# Mutating an antibody Fv against a GIY-YIG domain protein

The target is a GIY-YIG domain-containing protein, and the sequence used here may be just one domain of it. The antibody Fv is modelled on a site made of a helix near the target's C-terminus, the loop that follows it, and neighbouring strand and helix residues.

Target: MAPSLRPWFLYLLECRDGSYYAGISTDVDARFAAHQAGKGARYTRARPPLRVLAVREYPDRAAASRAEWQLKQQPRERKLAWLQAPDPALL

Starting Fv: VH: EVQLVQSGAEVKKPGSSVKVSCKASGGSFSKSPISWVRQAPGQGLEWMGVIIPIFDVTNYAQKFQGRVTITADESTSTAYMELSSLRSEDTAVYYCARDAEGSAYIAYWGQGTLVTVSS VL: NFMLTQPHSVSESPGKTVTISCTRSSGKISHNLVQWYQQRPGSAPTTVIYENDKRPSGVPDRFSGSIDSSSNSASLTISGLKTEDEADYYCQSYDASLQSWVFGGGTKLTVL

Computed backbone of the complex, before any changes:
Amino acid sequence: MAPSLRPWFLYLLECRDGSYYAGISTDVDARFAAHQAGKGARYTRARPPLRVLAVREYPDRAAASRAEWQLKQQPRERKLAWLQAPDPALL
Amino acid sequence: EVQLVQSGAEVKKPGSSVKVSCKASGGSFSKSPISWVRQAPGQGLEWMGVIIPIFDVTNYAQKFQGRVTITADESTSTAYMELSSLRSEDTAVYYCARDAEGSAYIAYWGQGTLVTVSS
Amino acid sequence: NFMLTQPHSVSESPGKTVTISCTRSSGKISHNLVQWYQQRPGSAPTTVIYENDKRPSGVPDRFSGSIDSSSNSASLTISGLKTEDEADYYCQSYDASLQSWVFGGGTKLTVL
Repeated sequence: MAPSLRPWFLYLLECRDGSYYAGISTDVDARFAAHQAGKGARYTRARPPLRVLAVREYPDRAAASRAEWQLKQQPRERKLAWLQAPDPALL
Repeated sequence: EVQLVQSGAEVKKPGSSVKVSCKASGGSFSKSPISWVRQAPGQGLEWMGVIIPIFDVTNYAQKFQGRVTITADESTSTAYMELSSLRSEDTAVYYCARDAEGSAYIAYWGQGTLVTVSS
Repeated sequence: NFMLTQPHSVSESPGKTVTISCTRSSGKISHNLVQWYQQRPGSAPTTVIYENDKRPSGVPDRFSGSIDSSSNSASLTISGLKTEDEADYYCQSYDASLQSWVFGGGTKLTVL
């Protein structure tokens, strides 16, 4: 039985201390709720997220992971603009 | 203080092209997205496209794909929008707009350039 | 591809409160930040709300923004209405599937 193919999402959160957290998921709302409940990651357990800032869709996990790595290389002040910038590979 | 100064009004014939300039002063040109937004008389705002010089990226609204070209010249801190194959419904005020650094919102708007397309 | 739907016009008396809605037709309003712009006749737009609920410097605190995930909408609320608030108001959000920005259709606010 072939598995269902689902898109992967790169998401950016604003945390309580004003920092940003990036991750990937097939279900951003479920993942955000896990972060808020302290069940998401060590970083967000210490710094609970306040909201989702942006989400970008990718065709598979590998593409989302590559994009996550690129986003994490950006300084904080450019992360949101980078995530909302056009990605020619997806157009 | 950041300022965006656009080129002057133009009158064009159908089928021709227009190229509007937008010179930025008082800030870092390359770090923030520069969008082009138009507004036909009595109508709402319409996003046309964006250039992000530091990422070397452009994107256009699907409606304008193939007719619009957005470029930037970092040495003169000037962005350009060229719209080809003009029609009467392209009559509008064209704005350049620049995002605040680190935010997803337009902080600075040019004064607007009226382009009139008439036969 | 989605639309942001705003009422075409709203009116209210000086000193009162008005709320302008912005409903997203597909995708989730809560996944993309919403901005609000004010445009007075003959002028370029200016920003009154960014990142859902933040105000740029110089915008009075009687302007506020909010998100309602259950109705998939954003709202701009202006309390203590003044005659200078009479303008067109536009919401804006991001289309992640097209990697582009979308403006709402605009709302004409009249202060009577």

All structures and effects on binding here are computed, not measured. Residues are numbered sequentially along each chain, not by an antibody scheme. Each round makes one mutation in the working design, the best so far, and is judged against it.

## The helix from Arg78 to Gln84 and its exit

We begin with heavy-chain I52Y in CDR-H2, and predicted affinity is higher. The isoleucine reaches only the target's Ala85, whereas tyrosine lies across Ala81, Ala85 and Pro86. These small nonpolar side chains leave room for a broad ring, and the wider coverage probably explains the gain. Tyr52 joins the working design.

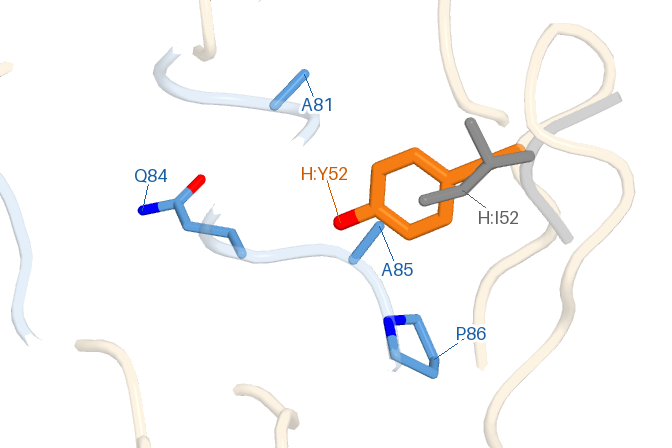
Heavy-chain I52Y, with the old side chain gray, the new one orange, and target Ala81, Gln84, Ala85 and Pro86 blue. Here and below, any dashes link polar atoms that lie close in one sampled model; the text counts only contacts that most of the models share.

Heavy-chain P33E, in CDR-H1, is expected to give a weaker binder. The proline has no lasting contact with the target, and glutamate only grazes Ala81, which offers nothing to a charge. Meanwhile heavy-chain Phe55 comes off target Ala85, and light-chain Gln99 loses its hydrogen bond to target Asp87. The proline may help hold the binding loops in place, and it stays.

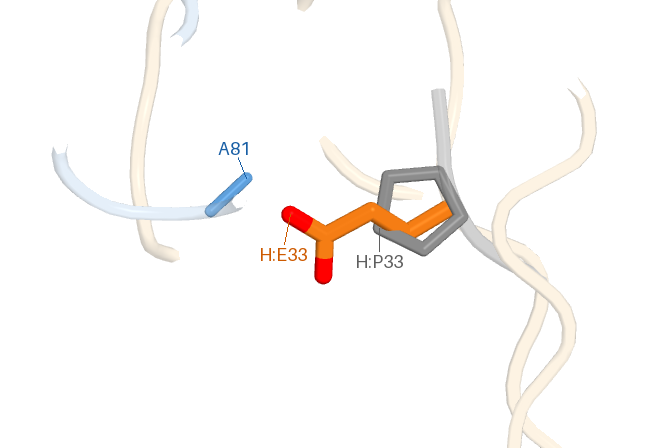
Heavy-chain P33E beside target Ala81.

With light-chain W101Y in CDR-L3, predicted affinity is lower. Tryptophan rests against the target's Gln84, while the smaller tyrosine hardly reaches it. The full width of the indole seems to be needed to span this gap, so Trp101 remains.

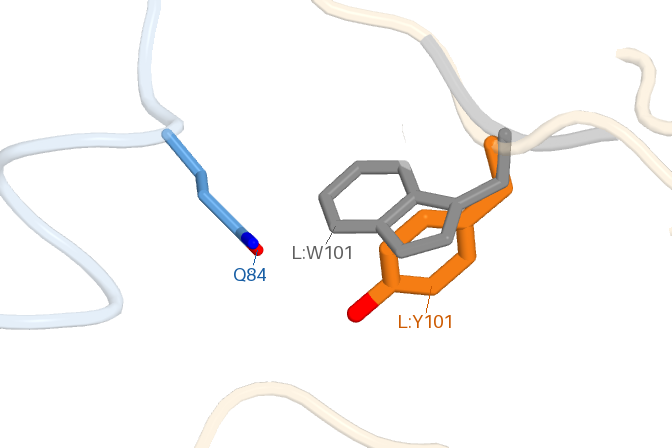
Light-chain W101Y beside target Gln84.

Back in CDR-H2, heavy-chain F55I is expected to make a much weaker binder. Phenylalanine covers the target's Ala81, Trp82 and Ala85. Isoleucine just brushes Ala85, and its heavy-chain neighbour Ile54 loses contact with target Arg78. Hydrophobicity alone appears insufficient when the side chain is short and branched.

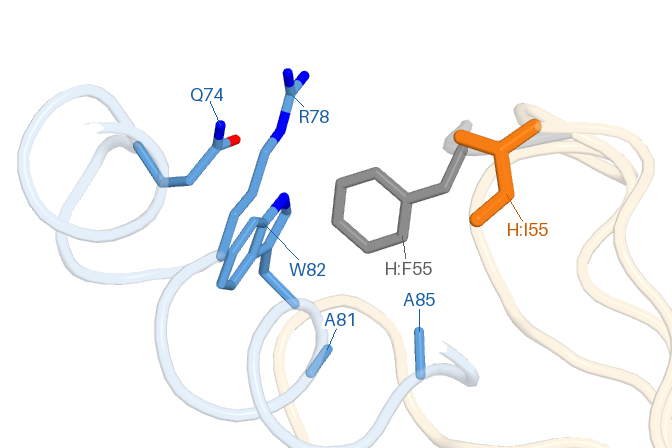
Heavy-chain F55I with target Arg78, Ala81, Trp82 and Ala85.

Heavy-chain F55Q follows, and its predicted affinity is far lower than the working design's. Glutamine also keeps only a glancing contact with target Ala85. It is longer than isoleucine, but a flexible chain ending in an amide is probably a poor substitute for a ring on this nonpolar patch. Phe55 is retained.

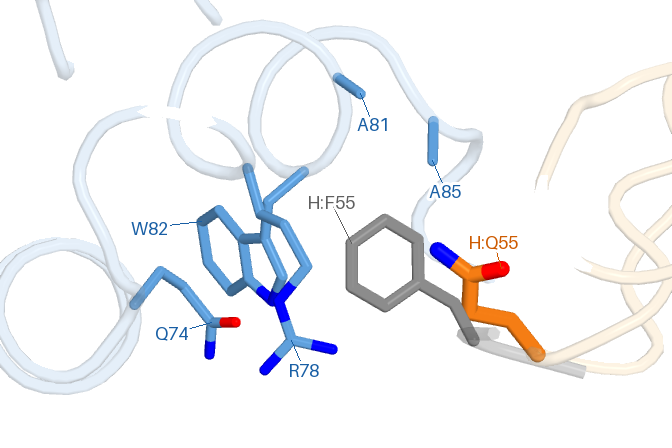
Heavy-chain F55Q with target Ala81, Trp82 and Ala85.

## The Asp87 loop and the nearby strand

Light-chain Q99R, in CDR-L3, is expected to produce a stronger binder. Glutamine sits against the target's Pro86 and hydrogen-bonds to the backbone of Asp87. Arginine keeps the proline contact, forms a salt bridge with Asp87 and lies against target Arg56. That brings two positive charges close, but the added packing and the nearby carboxylate plausibly outweigh the repulsion. The working design now carries Arg99 as well as heavy-chain Tyr52.

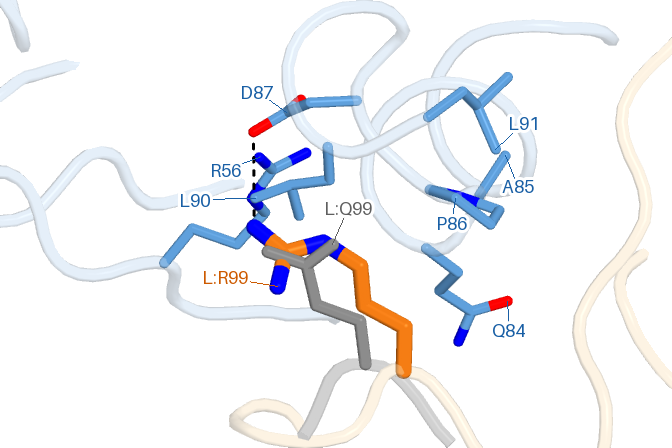
Light-chain Q99R among target Arg56, Pro86 and Asp87.

For light-chain L33K in CDR-L1, predicted affinity is much lower. Leucine makes a hydrophobic contact with Leu53 on a target strand. The lysine variant cannot be placed on the target with confidence, so its contacts are unknown, though the cost of burying a charge is a reasonable guess at the cause. We keep the leucine.

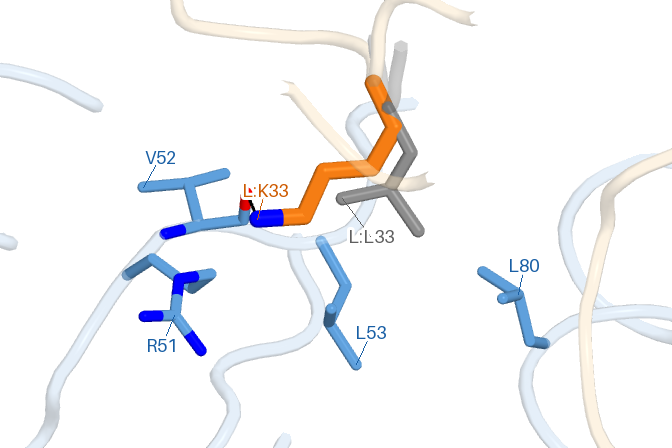
Light-chain L33K with target Arg51, Val52, Leu53 and Leu80.

## CDR-H2 from Arg78 to Pro86

The next round, heavy-chain Y52D, yields what is expected to be a far weaker binder. It removes the ring covering target Ala81, Ala85 and Pro86, and no reliable model of the complex emerges. Aspartate is short and charged, so the result fits the idea that this surface accepts a nonpolar isoleucine and prefers a broad tyrosine. Tyr52 stays.

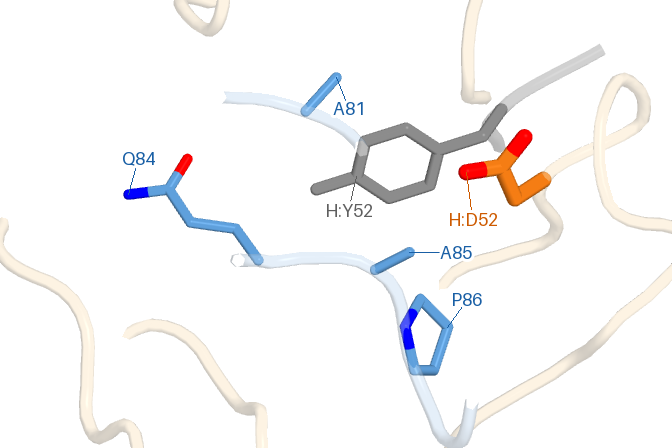
Heavy-chain Y52D with target Ala81, Gln84, Ala85 and Pro86.

Two residues along, heavy-chain I54E lowers predicted affinity sharply. Isoleucine leans on the target's Arg78, and glutamate keeps that contact while adding a salt bridge, so the contacts do not explain the loss. Perhaps the ion pair fails to repay the cost of stripping water from the carboxylate. The mutation is dropped.

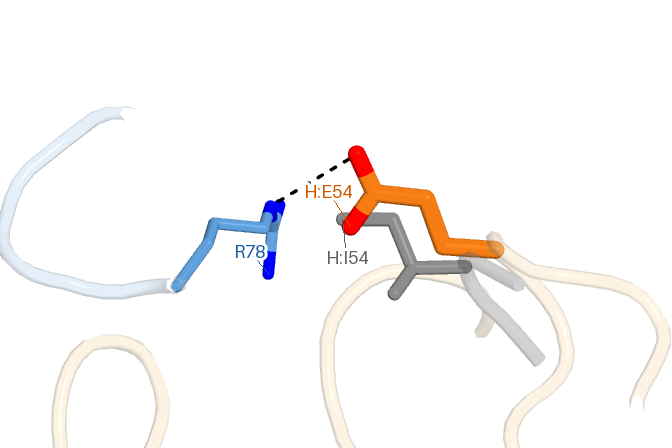
Heavy-chain I54E beside target Arg78.

Heavy-chain N59D leaves predicted affinity about the same. Asparagine and aspartate are nearly identical in shape, and both rest on target Pro86. Heavy-chain Tyr52 and Phe55 lose some packing while the light chain gains contacts with target Asp29, Arg56 and Glu57, shifts that may cancel. The working design keeps Asn59.

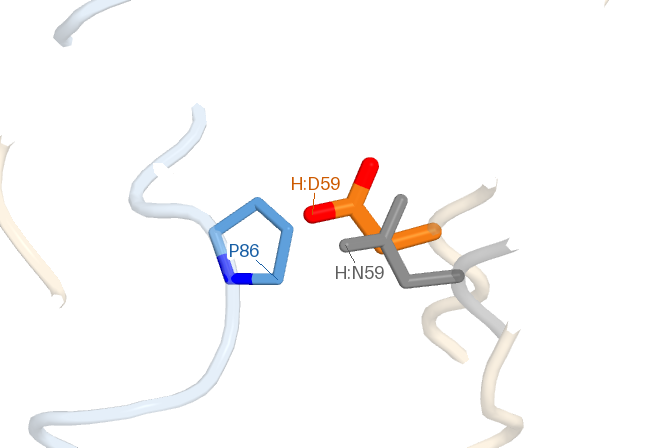
Heavy-chain N59D beside target Pro86.

## Light-chain contacts at Gln84 and Asp29

After light-chain Y94F in CDR-L3, predicted affinity is essentially unchanged. Removing the hydroxyl removes a hydrogen bond to the backbone of target Gln84, but the ring still lies against that residue and is probably the part that matters. Light-chain Arg99 also gains contact with Gln84 and gives up its salt bridge to target Asp87, suggesting that the bridge is not the whole of arginine's value. Tyr94 is retained.

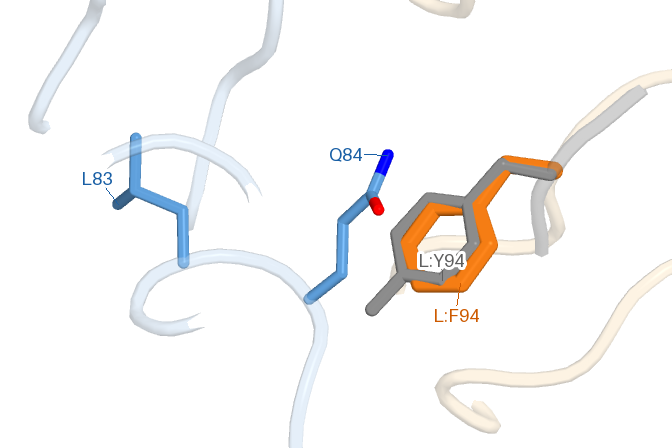
Light-chain Y94F with target Leu83 and Gln84.

In CDR-L1, light-chain K28H is expected to give a weaker binder. Lysine forms a salt bridge with the target's Asp29, whereas histidine, shorter and mostly neutral, scarcely meets it. The bridge from light-chain Arg99 to target Asp87 also disappears. Losing the charge pair at Asp29 is the likelier cause, and Lys28 stays.

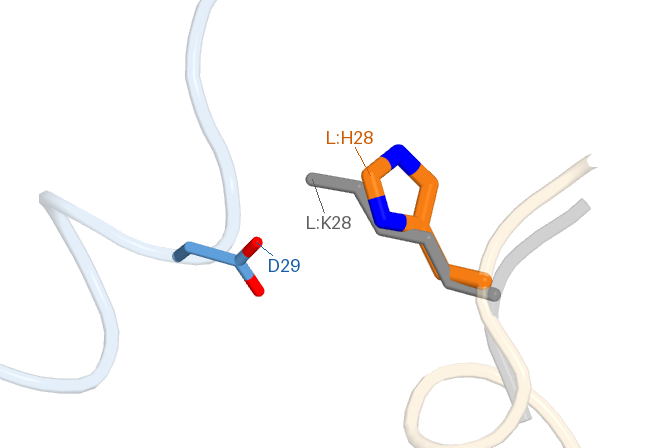
Light-chain K28H beside target Asp29.

## Heavy-chain packing along the helix

Heavy-chain A104L, in CDR-H3, has lower predicted affinity. Alanine touches the target's Leu80, and leucine reaches both Leu80 and Ala81, while light-chain Arg99 again loses its salt bridge. The contacts give no clear reason for the decline, but extra bulk against the helix may disturb how the Fv sits. Alanine is kept.

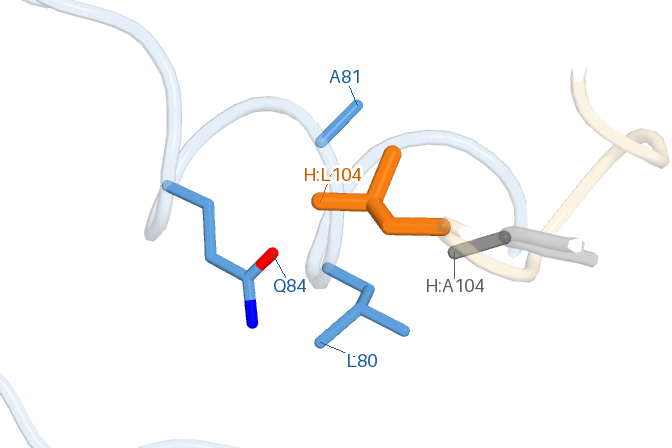
Heavy-chain A104L with target Leu80, Ala81 and Gln84.

With heavy-chain N59L in CDR-H2, the Fv is expected to be a much weaker binder. Leucine still meets target Pro86, but heavy-chain Tyr52 comes off that proline and light-chain Arg99 loses its salt bridge. Each loss has occurred before without a penalty, so neither alone explains this one. Since aspartate is tolerated, the position may prefer a small polar group. Asn59 remains.

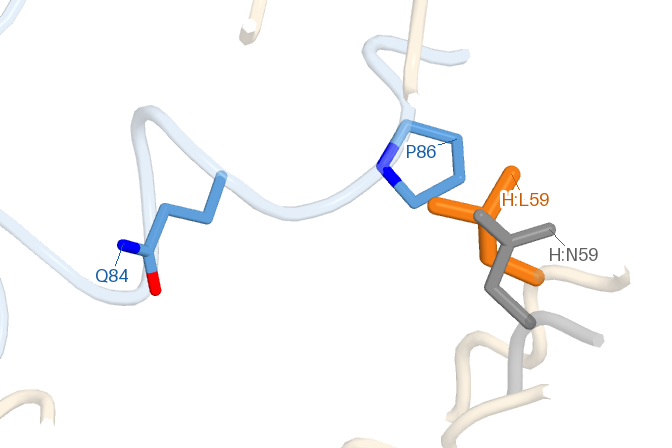
Heavy-chain N59L with target Gln84 and Pro86.

Heavy-chain F55E makes predicted affinity far lower. Glutamate forms a salt bridge with the target's Arg78 but abandons the ring's contacts with Ala81, Trp82 and Ala85, and the light-chain Arg99 bridge is lost too. A new ion pair apparently cannot replace that nonpolar packing, and the mutation is set aside.

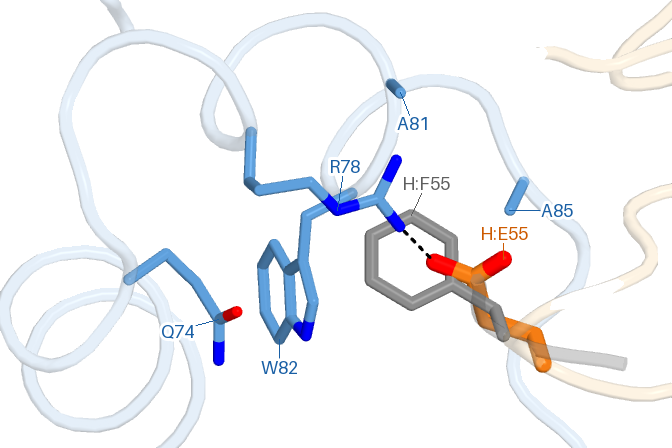
Heavy-chain F55E with target Arg78, Ala81, Trp82 and Ala85.

## The CDR-L1 and CDR-H2 loops

Light-chain S30N, in CDR-L1, makes no appreciable difference to predicted affinity. Serine only skims the target's Val52. Asparagine hydrogen-bonds to target Asp29, and light-chain His31 gains packing against the same residue. The new bond may simply replace one to water, for little net return. Ser30 stays in the working design.

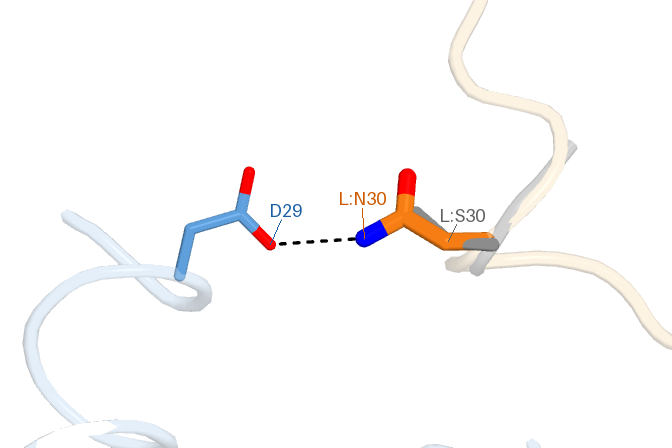
Light-chain S30N beside target Asp29.

Heavy-chain F55N, in CDR-H2, is expected to result in a far weaker binder. Asparagine contacts the target's Leu90 instead of Ala81, Trp82 and Ala85, which suggests a shifted pose, and light-chain Arg99 loses its salt bridge. Like isoleucine, glutamine and glutamate, it lacks the ring that seems to anchor this loop, and it is not adopted.

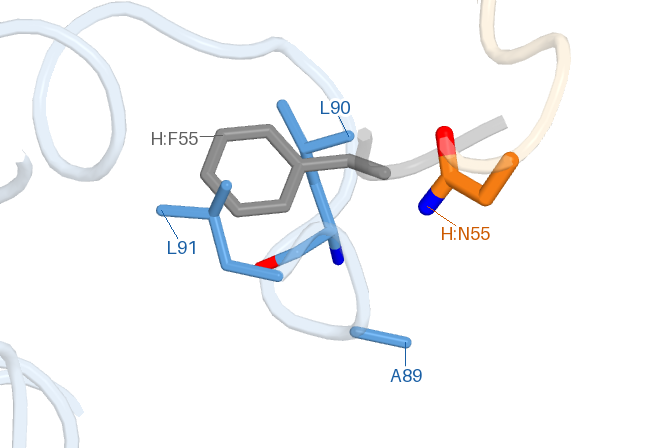
Heavy-chain F55N, with the old binder laid onto the new pose, near target Ala89, Leu90 and Leu91.

## The whole interface

The best design carries heavy-chain I52Y and light-chain Q99R. It is expected to be a much stronger binder than the starting Fv, and its interface is modelled with confidence.

Final Fv: VH: EVQLVQSGAEVKKPGSSVKVSCKASGGSFSKSPISWVRQAPGQGLEWMGVIYPIFDVTNYAQKFQGRVTITADESTSTAYMELSSLRSEDTAVYYCARDAEGSAYIAYWGQGTLVTVSS VL: NFMLTQPHSVSESPGKTVTISCTRSSGKISHNLVQWYQQRPGSAPTTVIYENDKRPSGVPDRFSGSIDSSSNSASLTISGLKTEDEADYYCQSYDASLRSWVFGGGTKLTVL

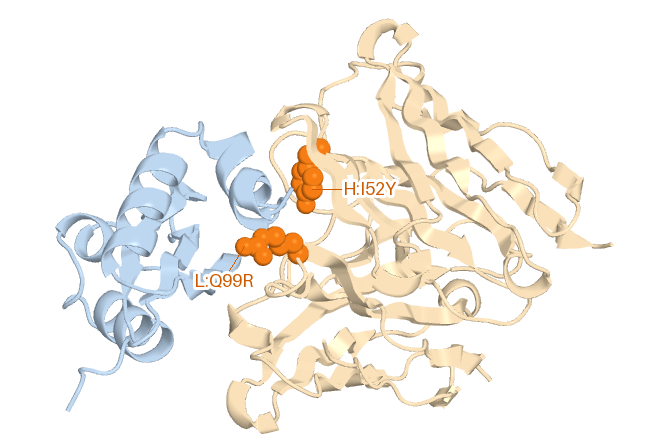
The final complex, with the target pale blue, the binder pale orange and the side chains changed by heavy-chain I52Y and light-chain Q99R as orange spheres.

On the heavy chain, the predictions favor aromatic rings at positions 52 and 55, covering the target's Ala81, Trp82, Ala85 and Pro86. Around them they favor nonpolar Ile54 against target Arg78, a small polar residue at 59, a small one at 104 facing target Leu80, and proline at 33.

On the light chain, they favor long positive side chains at 28 and 99, near target Asp29 and Asp87 respectively, and hydrophobic Leu33 against target Leu53. Target Gln84 is best flanked by tryptophan at light-chain 101 and a ring at 94, whose hydroxyl appears optional.

The changes they disfavor most are removing either CDR-H2 ring, putting leucine at heavy-chain 59, and introducing charge at the nonpolar contacts, even where a salt bridge to target Arg78 is on offer.